The surface this antibody covered ran along a helix, through the loop that follows it, and across to a neighbouring helix. It belonged to our target, an anti-sigma factor antagonist from Streptosporangiales, and it offered a mix of exposed backbone, hydrophobic patches and polar side chains.

Here was the target: MSSEATRKSTLSVTSGLSRNAIIIRLEGELDVNALPTLREHLQRIWELPAKSFLILDLGEVSFCDSMGMNELIDIMHRCEARGTRLLLGGVQGVMARVLSITGLRHAFEVFPVFDDALRMAVAPP

And here was the starting binder, an antibody Fv: VH: QVQLVQSGAEVKKPGASVKVSCKGSGYILIESIIHWVRQAPGQRLEWIGEINLFYDLKKYNQKFKGRVTLTVDISASTAYMELSSLRSEDTAVYYCARQPGGSVFYYFDIWGQGTLVTVSS VL: DVVMTQSPLSLPVTPGEPASISCRSSQSVVFQNEYTDLNWYLQKPGQSPQLLIYGGSNRASGVPDRFSGSGSGTDFTLKISRVEAEDVGVYYCMQLDKFPATFGQGTKVEIK

The two are predicted to dock like this:
Amino acid sequence: MSSEATRKSTLSVTSGLSRNAIIIRLEGELDVNALPTLREHLQRIWELPAKSFLILDLGEVSFCDSMGMNELIDIMHRCEARGTRLLLGGVQGVMARVLSITGLRHAFEVFPVFDDALRMAVAPP
Amino acid sequence: QVQLVQSGAEVKKPGASVKVSCKGSGYILIESIIHWVRQAPGQRLEWIGEINLFYDLKKYNQKFKGRVTLTVDISASTAYMELSSLRSEDTAVYYCARQPGGSVFYYFDIWGQGTLVTVSS
Amino acid sequence: DVVMTQSPLSLPVTPGEPASISCRSSQSVVFQNEYTDLNWYLQKPGQSPQLLIYGGSNRASGVPDRFSGSGSGTDFTLKISRVEAEDVGVYYCMQLDKFPATFGQGTKVEIK
Repeated sequence: MSSEATRKSTLSVTSGLSRNAIIIRLEGELDVNALPTLREHLQRIWELPAKSFLILDLGEVSFCDSMGMNELIDIMHRCEARGTRLLLGGVQGVMARVLSITGLRHAFEVFPVFDDALRMAVAPP
Repeated sequence: QVQLVQSGAEVKKPGASVKVSCKGSGYILIESIIHWVRQAPGQRLEWIGEINLFYDLKKYNQKFKGRVTLTVDISASTAYMELSSLRSEDTAVYYCARQPGGSVFYYFDIWGQGTLVTVSS
Repeated sequence: DVVMTQSPLSLPVTPGEPASISCRSSQSVVFQNEYTDLNWYLQKPGQSPQLLIYGGSNRASGVPDRFSGSGSGTDFTLKISRVEAEDVGVYYCMQLDKFPATFGQGTKVEIK
């Protein structure tokens, strides 16, 4: 019975827009196998006009390795280059642990729940 | 055992720069985050910044905006902190400290012996 | 910045007696409601700081079990069950949850 090890073998990426933000929801395993799917989605995002915020909802990420973390860092650098503020929402459990053990807590603006990140993005200037 | 050995004391004039080195004992440096902290006479310990070697990321305390540069020479297992435009209030003992990777808790487990930097006219 | 406030700032002790140091932070130092990053250091005279307690309550390697840490959120306590002469020095609490890292004022422990 090997089904528990393969139950979530790929990453699901969905996105949406709000007035001030692009929102990307990640669900599943953020690892080397997920990168083609994520990068393809991001390419379409980068072709849109820049928004003040990009919010990654990580609440349903079940696994993240060093390749997944490098991709988050690449997203951060890309946001920086376009003047977009990157927010990580749903940072609890797995993602809180991964950010902690990698020493990267301070590299990102992180929120335990998605709604707090969204409130930041809709707040008046 | 991992040790951090810092360069010797420095005496500088206002407006100069100082570069303090922090040599790690070998092969563990890349798996660590190196922090810099200073302690002026009679003052609190004050955090200056960090460098995450594996991900090549640096963070600085905004109080030092533009005056601090953190670098590393991986082949020499040595981290450096450079502080420019020195003022008399920069007189302090400067420490490097290691935060171990792989922990869910953030702390400094190993400190260098400290480097006294004296800034006097 | 998160302000760390220690009490007392000076603590004369009699060897063999218990000692207690309080640390209060101006904000929670618990990362994402999961990991407490409140640490205690001892700086003995003429030495660099050394880690005693990390994560609020975990003793660092080699630290005697007479040292214990407790607390949560914004209120933390370091206890020494039986003070020994070698315990003299300045004790600091430190948070590394929020950028920038910040330290308390220090508590000087000395023998009466």

Numbering runs sequentially along each chain, without any antibody numbering scheme. The structures were all modelled, so take every effect on binding as a prediction rather than a measurement. Each step was made on, and compared with, the best design so far, which I'll call the parent.

We began with heavy-chain G101L and light-chain D97L. The glycine had grazed target I101, and the aspartate had used its backbone to hydrogen-bond to target H106. Seemingly, this variant's predicted affinity was higher than the parent's, and both substitutions were carried forward. Heavy-chain L101 brushed target I101, T102 and G103, while light-chain L97 kept the backbone bond. Nearby, light-chain Q32 gained a hydrogen bond, and heavy-chain N52 lost its bonds to the target backbone. These contacts did not clearly explain the gain, and neither leucine could take the credit alone.

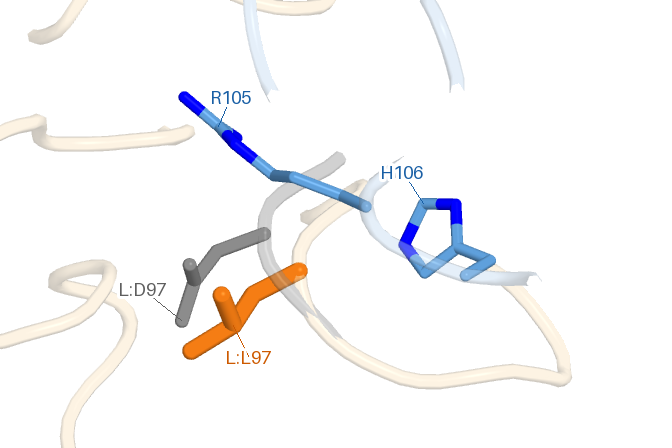
Light-chain D97L beside target R105 and H106, with the old side chain gray, the new one orange and the target residues blue. Throughout, dashed lines are the polar contacts of just the one model drawn; a bond that most other predictions lack is treated as absent in the text.

In step two, the binder was changed by heavy-chain Y106R. The tyrosine had hydrogen-bonded to the backbone of target L99, S100, L104 and R105, and lain against S100, G103, R105 and H106. What followed for predicted binding was severe impairment, so the parent stayed. The variant could not be placed reliably on the target. Presumably a flexible, charged arginine was a poor substitute for a rigid ring, especially beside positively charged target R105.

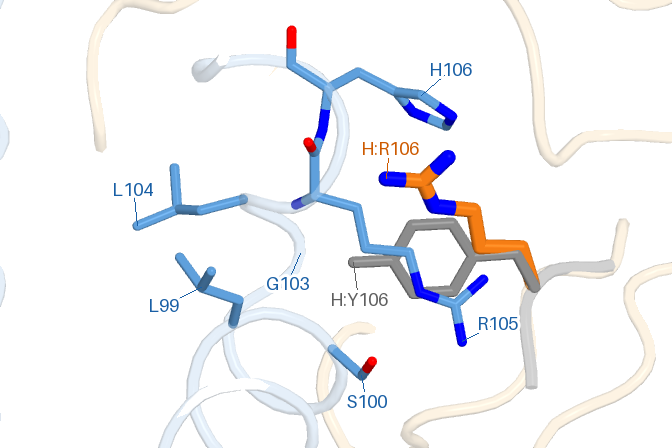
Heavy-chain Y106R, laid onto the parent's pose, with target L99, S100 and G103 through H106.

Next came heavy-chain L57N with light-chain Q32M. The leucine had skimmed a patch including target I73, M76 and A107. The glutamine had bonded to the backbone of target V91 and F111 and rested on P112. Set against the parent, the variant was far inferior in computed binding, and was discarded. The asparagine only grazed target A107, while the methionine lay along target A96, V110, F111 and P112 without the hydrogen bonds. Either loss, of hydrophobic cover or of polar anchoring, might have been responsible.

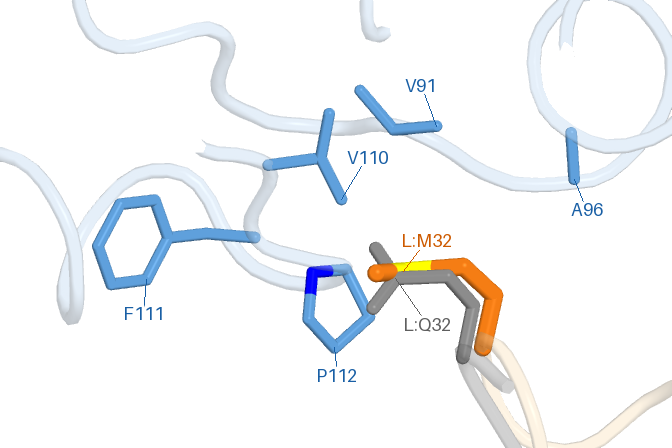
Light-chain Q32M with target V91, A96, V110, F111 and P112.

Step four paired heavy-chain G102I with light-chain Q32Y, replacing that same glutamine and a glycine whose backbone had bonded to the backbone of target I101. This was one to drop, predicted to bind much worse. The tyrosine bonded to target Q92 and touched P112, but the isoleucine held no lasting contact. Perhaps a branched side chain disturbed a loop shape that glycine allowed, though the tyrosine could have shared the blame.

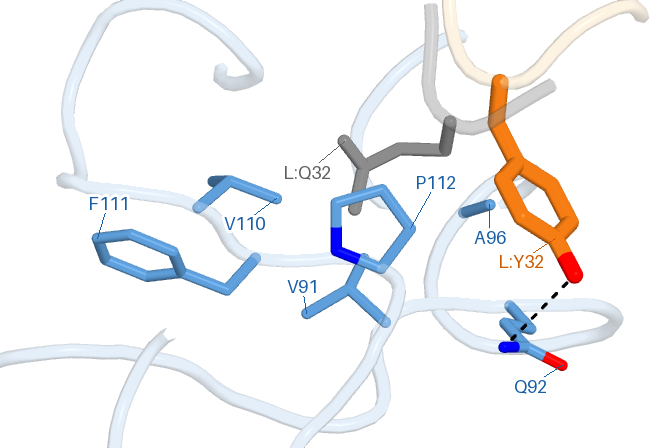
Light-chain Q32Y among target V91, Q92, F111 and P112.

Then we had heavy-chain L57K and light-chain F99H. The leucine had sat loosely near target M76, and the phenylalanine against target H106. The modelled interaction was essentially unaffected, and the parent remained. The lysine leaned on target M76, plausibly through its hydrocarbon stem, and the histidine kept the contact with target H106 while adding a hydrogen bond. Either both substitutions mattered little, or their effects cancelled.

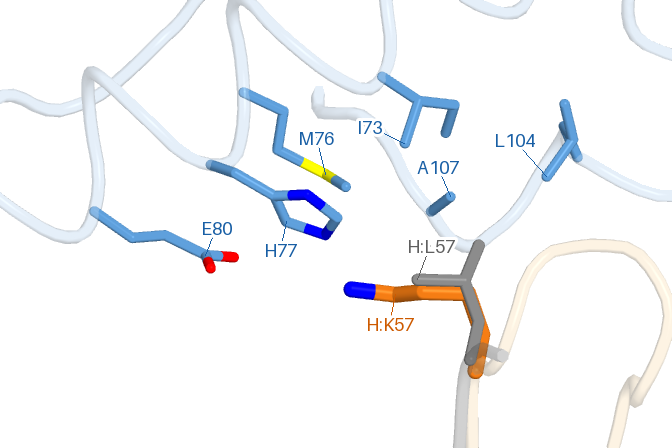
Heavy-chain L57K with target I73, M76, H77, E80, L104 and A107.

Step six was light-chain F31E alone, replacing a ring that had covered target A96, R105 and V110. Predicted affinity appeared lower than the parent's, so the substitution was left behind. The glutamate only just reached target R105, and light-chain Q32 and E34 lost their bonds to the target backbone. The ring had probably both buried nonpolar surface and steadied its own loop.

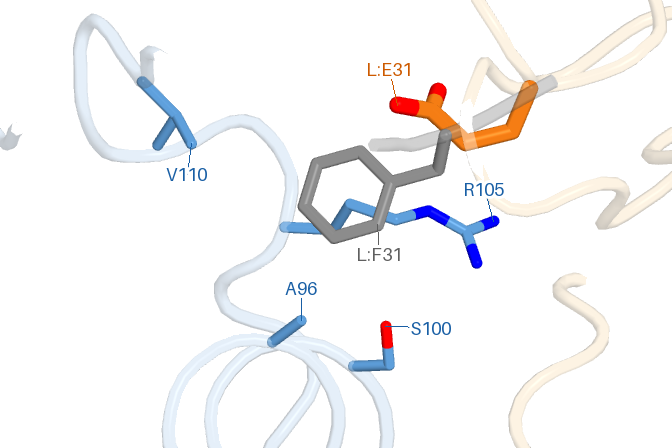
Light-chain F31E with target A96, S100, R105 and V110.

The binder was then changed by light-chain F31D and D37E, removing the same ring along with an aspartate that had formed a salt bridge to target R105. The predicted consequence was impaired binding, and neither was kept. Light-chain D31 took over the salt bridge, while E37 turned to target H106. Moving the charge pair apparently could not make up for uncovering target A96 and V110, and the neighbouring light-chain hydrogen bonds vanished again.

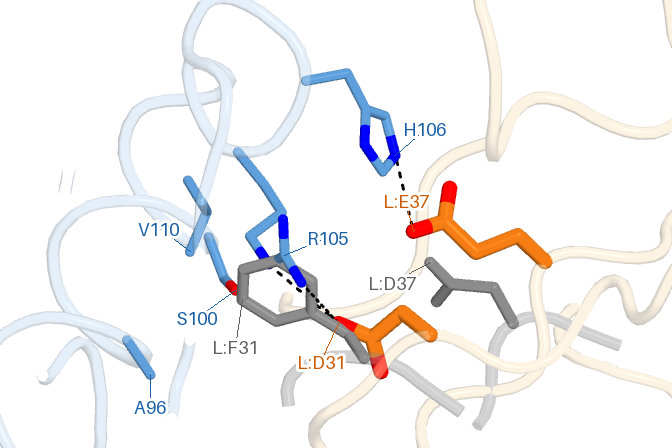
Light-chain F31D and D37E with target A96, S100, R105, H106 and V110.

Step eight made light-chain F99L, at the phenylalanine resting on target H106. Measured against the parent within the models, the variant's predicted binding was superior, and it became the new parent. The leucine still touched target H106, and now light-chain L96 pressed against that histidine and heavy-chain E50 bonded to it. Heavy-chain N52 also regained its bond to target G103. My reading is that a smaller, aliphatic side chain let the surrounding residues settle closer.

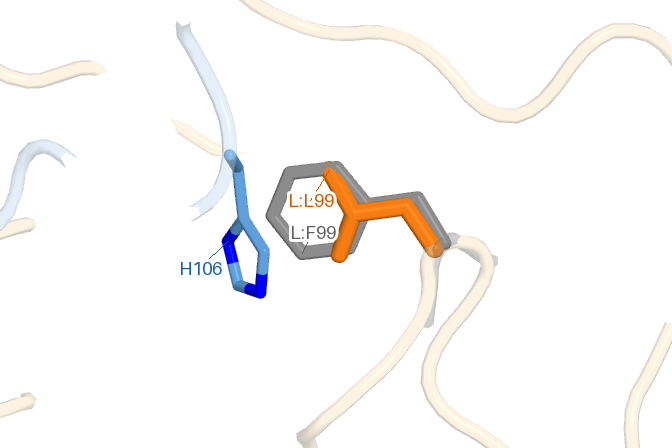
Light-chain F99L beside target H106.

Step nine combined heavy-chain N52H and K58R with light-chain Q32N. The asparagine had bonded to the backbone of target G103, and the lysine had made no persistent contact. The glutamine had bonded to target V91 and F111 while lying along V110 through P112. This one was a keeper, expected to bind better, and all three substitutions entered the parent. The histidine bonded to the backbone of target T102 and nestled against G103 and L104. The arginine stayed out of steady contact, and light-chain N32 kept only target P112. The histidine's added packing was a plausible cause, but it was never tested alone.

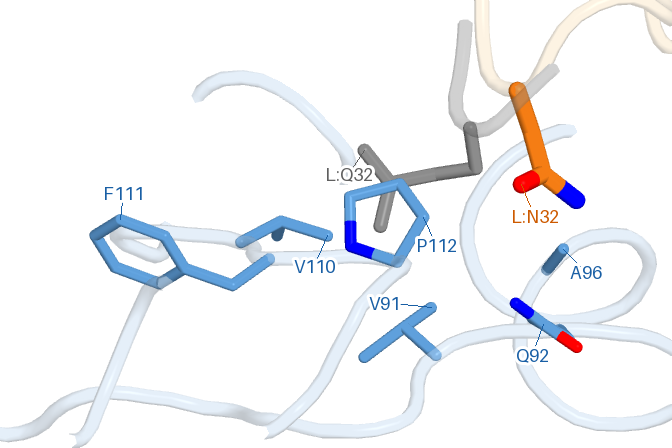
Light-chain Q32N with target V91, Q92, A96 and V110 through P112.

We turned to light-chain L96I, where the leucine had met target H106 through both packing and a backbone hydrogen bond. The computed interaction was about the same, so leucine stayed. Isoleucine preserved both contacts, as one might expect of a close relative, although heavy-chain E50 lost its bond to target H106.

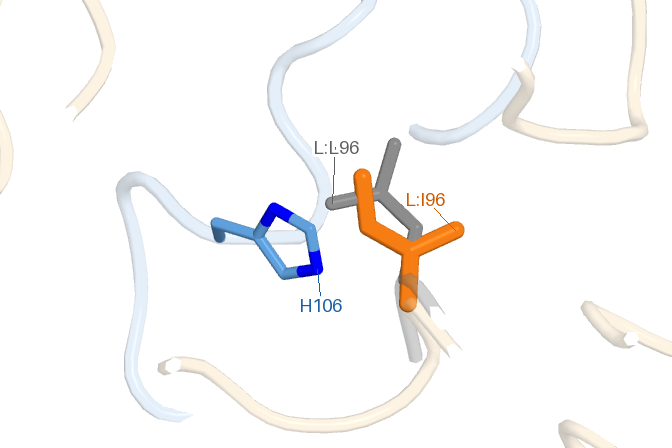
Light-chain L96I beside target H106.

Step eleven, heavy-chain E50L, replaced that very glutamate, the one bonded to target H106. Predicted affinity seemed much like the parent's, and the parent was retained. The leucine made only glancing contact with the histidine. The hydrogen bond was probably worth little overall, perhaps because burying a carboxylate cost about as much as the bond repaid.

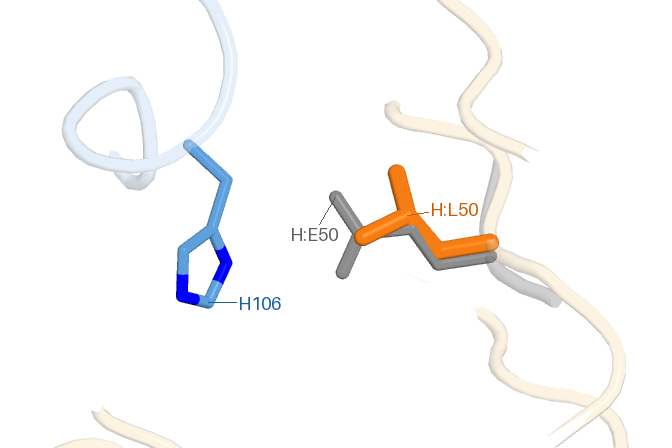
Heavy-chain E50L beside target H106.

Next the binder was changed by heavy-chain Y106W and light-chain F31M. The tyrosine had held its network of bonds to the target backbone, and the phenylalanine had covered target A96, R105, V110 and P112. What followed was a predicted weakening, and the pair was set aside. Tryptophan kept the packing but bonded only to target S100, while methionine lost target A96 and V110. Both losses suggested that similar chemistry was not enough without the matching shape, though their shares could not be separated.

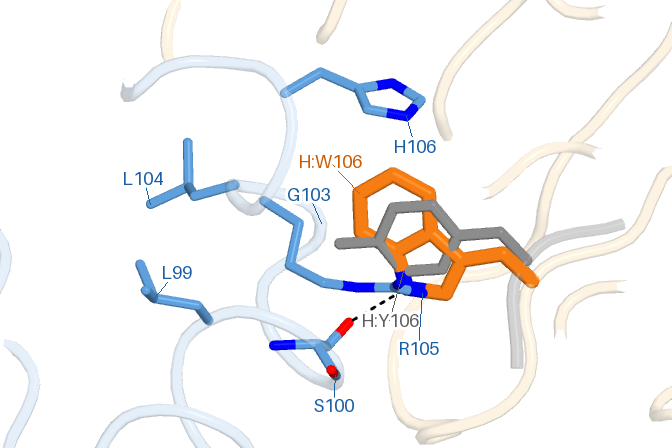
Heavy-chain Y106W with target L99, S100 and G103 through H106.

Step thirteen brought heavy-chain L57Q and Y106L together with light-chain D37Y. The old residues had, respectively, rested on target M76, gripped the backbone between target L99 and R105, and paired with the charge of target R105. Beside the parent, this variant's modelled binding was far inferior, and it went no further. No dependable arrangement of the complex emerged. Losing both the tyrosine network and the salt bridge was a likely explanation, but no single substitution could be blamed.

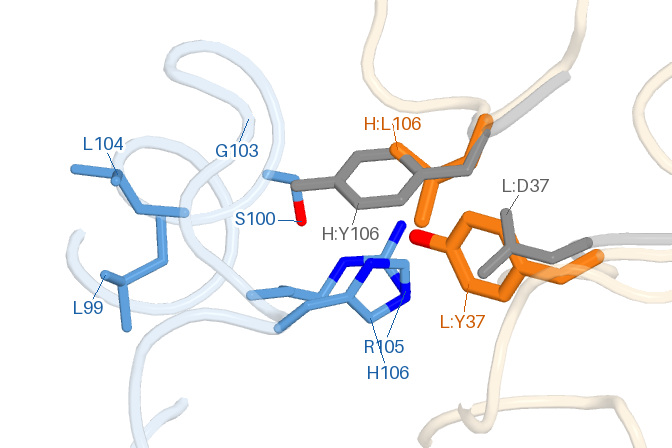
Heavy-chain Y106L and light-chain D37Y, laid onto the parent's pose, with target L99, S100 and G103 through H106.

Step fourteen was light-chain N32R, at an asparagine that had touched only target P112. The verdict was to drop it, as it was predicted to bind worse. The arginine reached target Q92 and A96 as well as P112, so lost contact was not the explanation. Possibly confining a long, charged side chain without an acidic partner cost more than it returned.

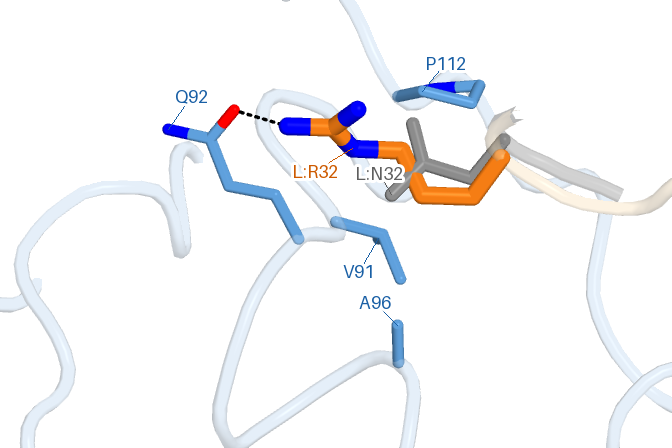
Light-chain N32R with target V91, Q92, A96 and P112.

That left the design from step nine as the best, predicted to bind far better than the start. It carried heavy-chain N52H, K58R and G101L, and light-chain Q32N, D97L and F99L.

Here was its sequence: VH: QVQLVQSGAEVKKPGASVKVSCKGSGYILIESIIHWVRQAPGQRLEWIGEIHLFYDLRKYNQKFKGRVTLTVDISASTAYMELSSLRSEDTAVYYCARQPLGSVFYYFDIWGQGTLVTVSS VL: DVVMTQSPLSLPVTPGEPASISCRSSQSVVFNNEYTDLNWYLQKPGQSPQLLIYGGSNRASGVPDRFSGSGSGTDFTLKISRVEAEDVGVYYCMQLLKLPATFGQGTKVEIK

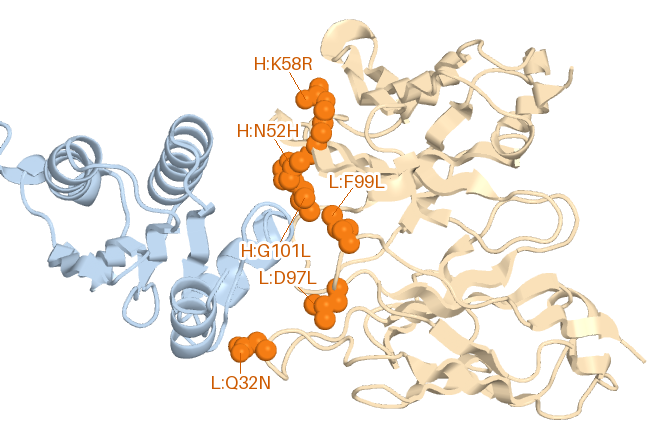
The whole final complex, with the target pale blue, the binder pale orange and the side chains that differ from the start as orange spheres.

So what did this target want? The predictions favored a grip on its backbone from L99 to R105, supplied by tyrosine at heavy-chain 106 and supported by heavy-chain G102, V104 and H52. Around target R105, they favored phenylalanine at light-chain 31, covering the adjacent nonpolar patch, with aspartate at light-chain 37 supplying the salt bridge. Around target H106, they favored aliphatic packing, with leucine at light-chain 99 and either leucine or isoleucine at 96, while heavy-chain 50 accepted glutamate or leucine. At light-chain 32, compact asparagine was preferred to arginine.

The predictions argued against replacing heavy-chain Y106 or putting an acid at light-chain 31. Less certainly, since these substitutions came in pairs, they also disfavored bulk at heavy-chain 102 and methionine or tyrosine at light-chain 32.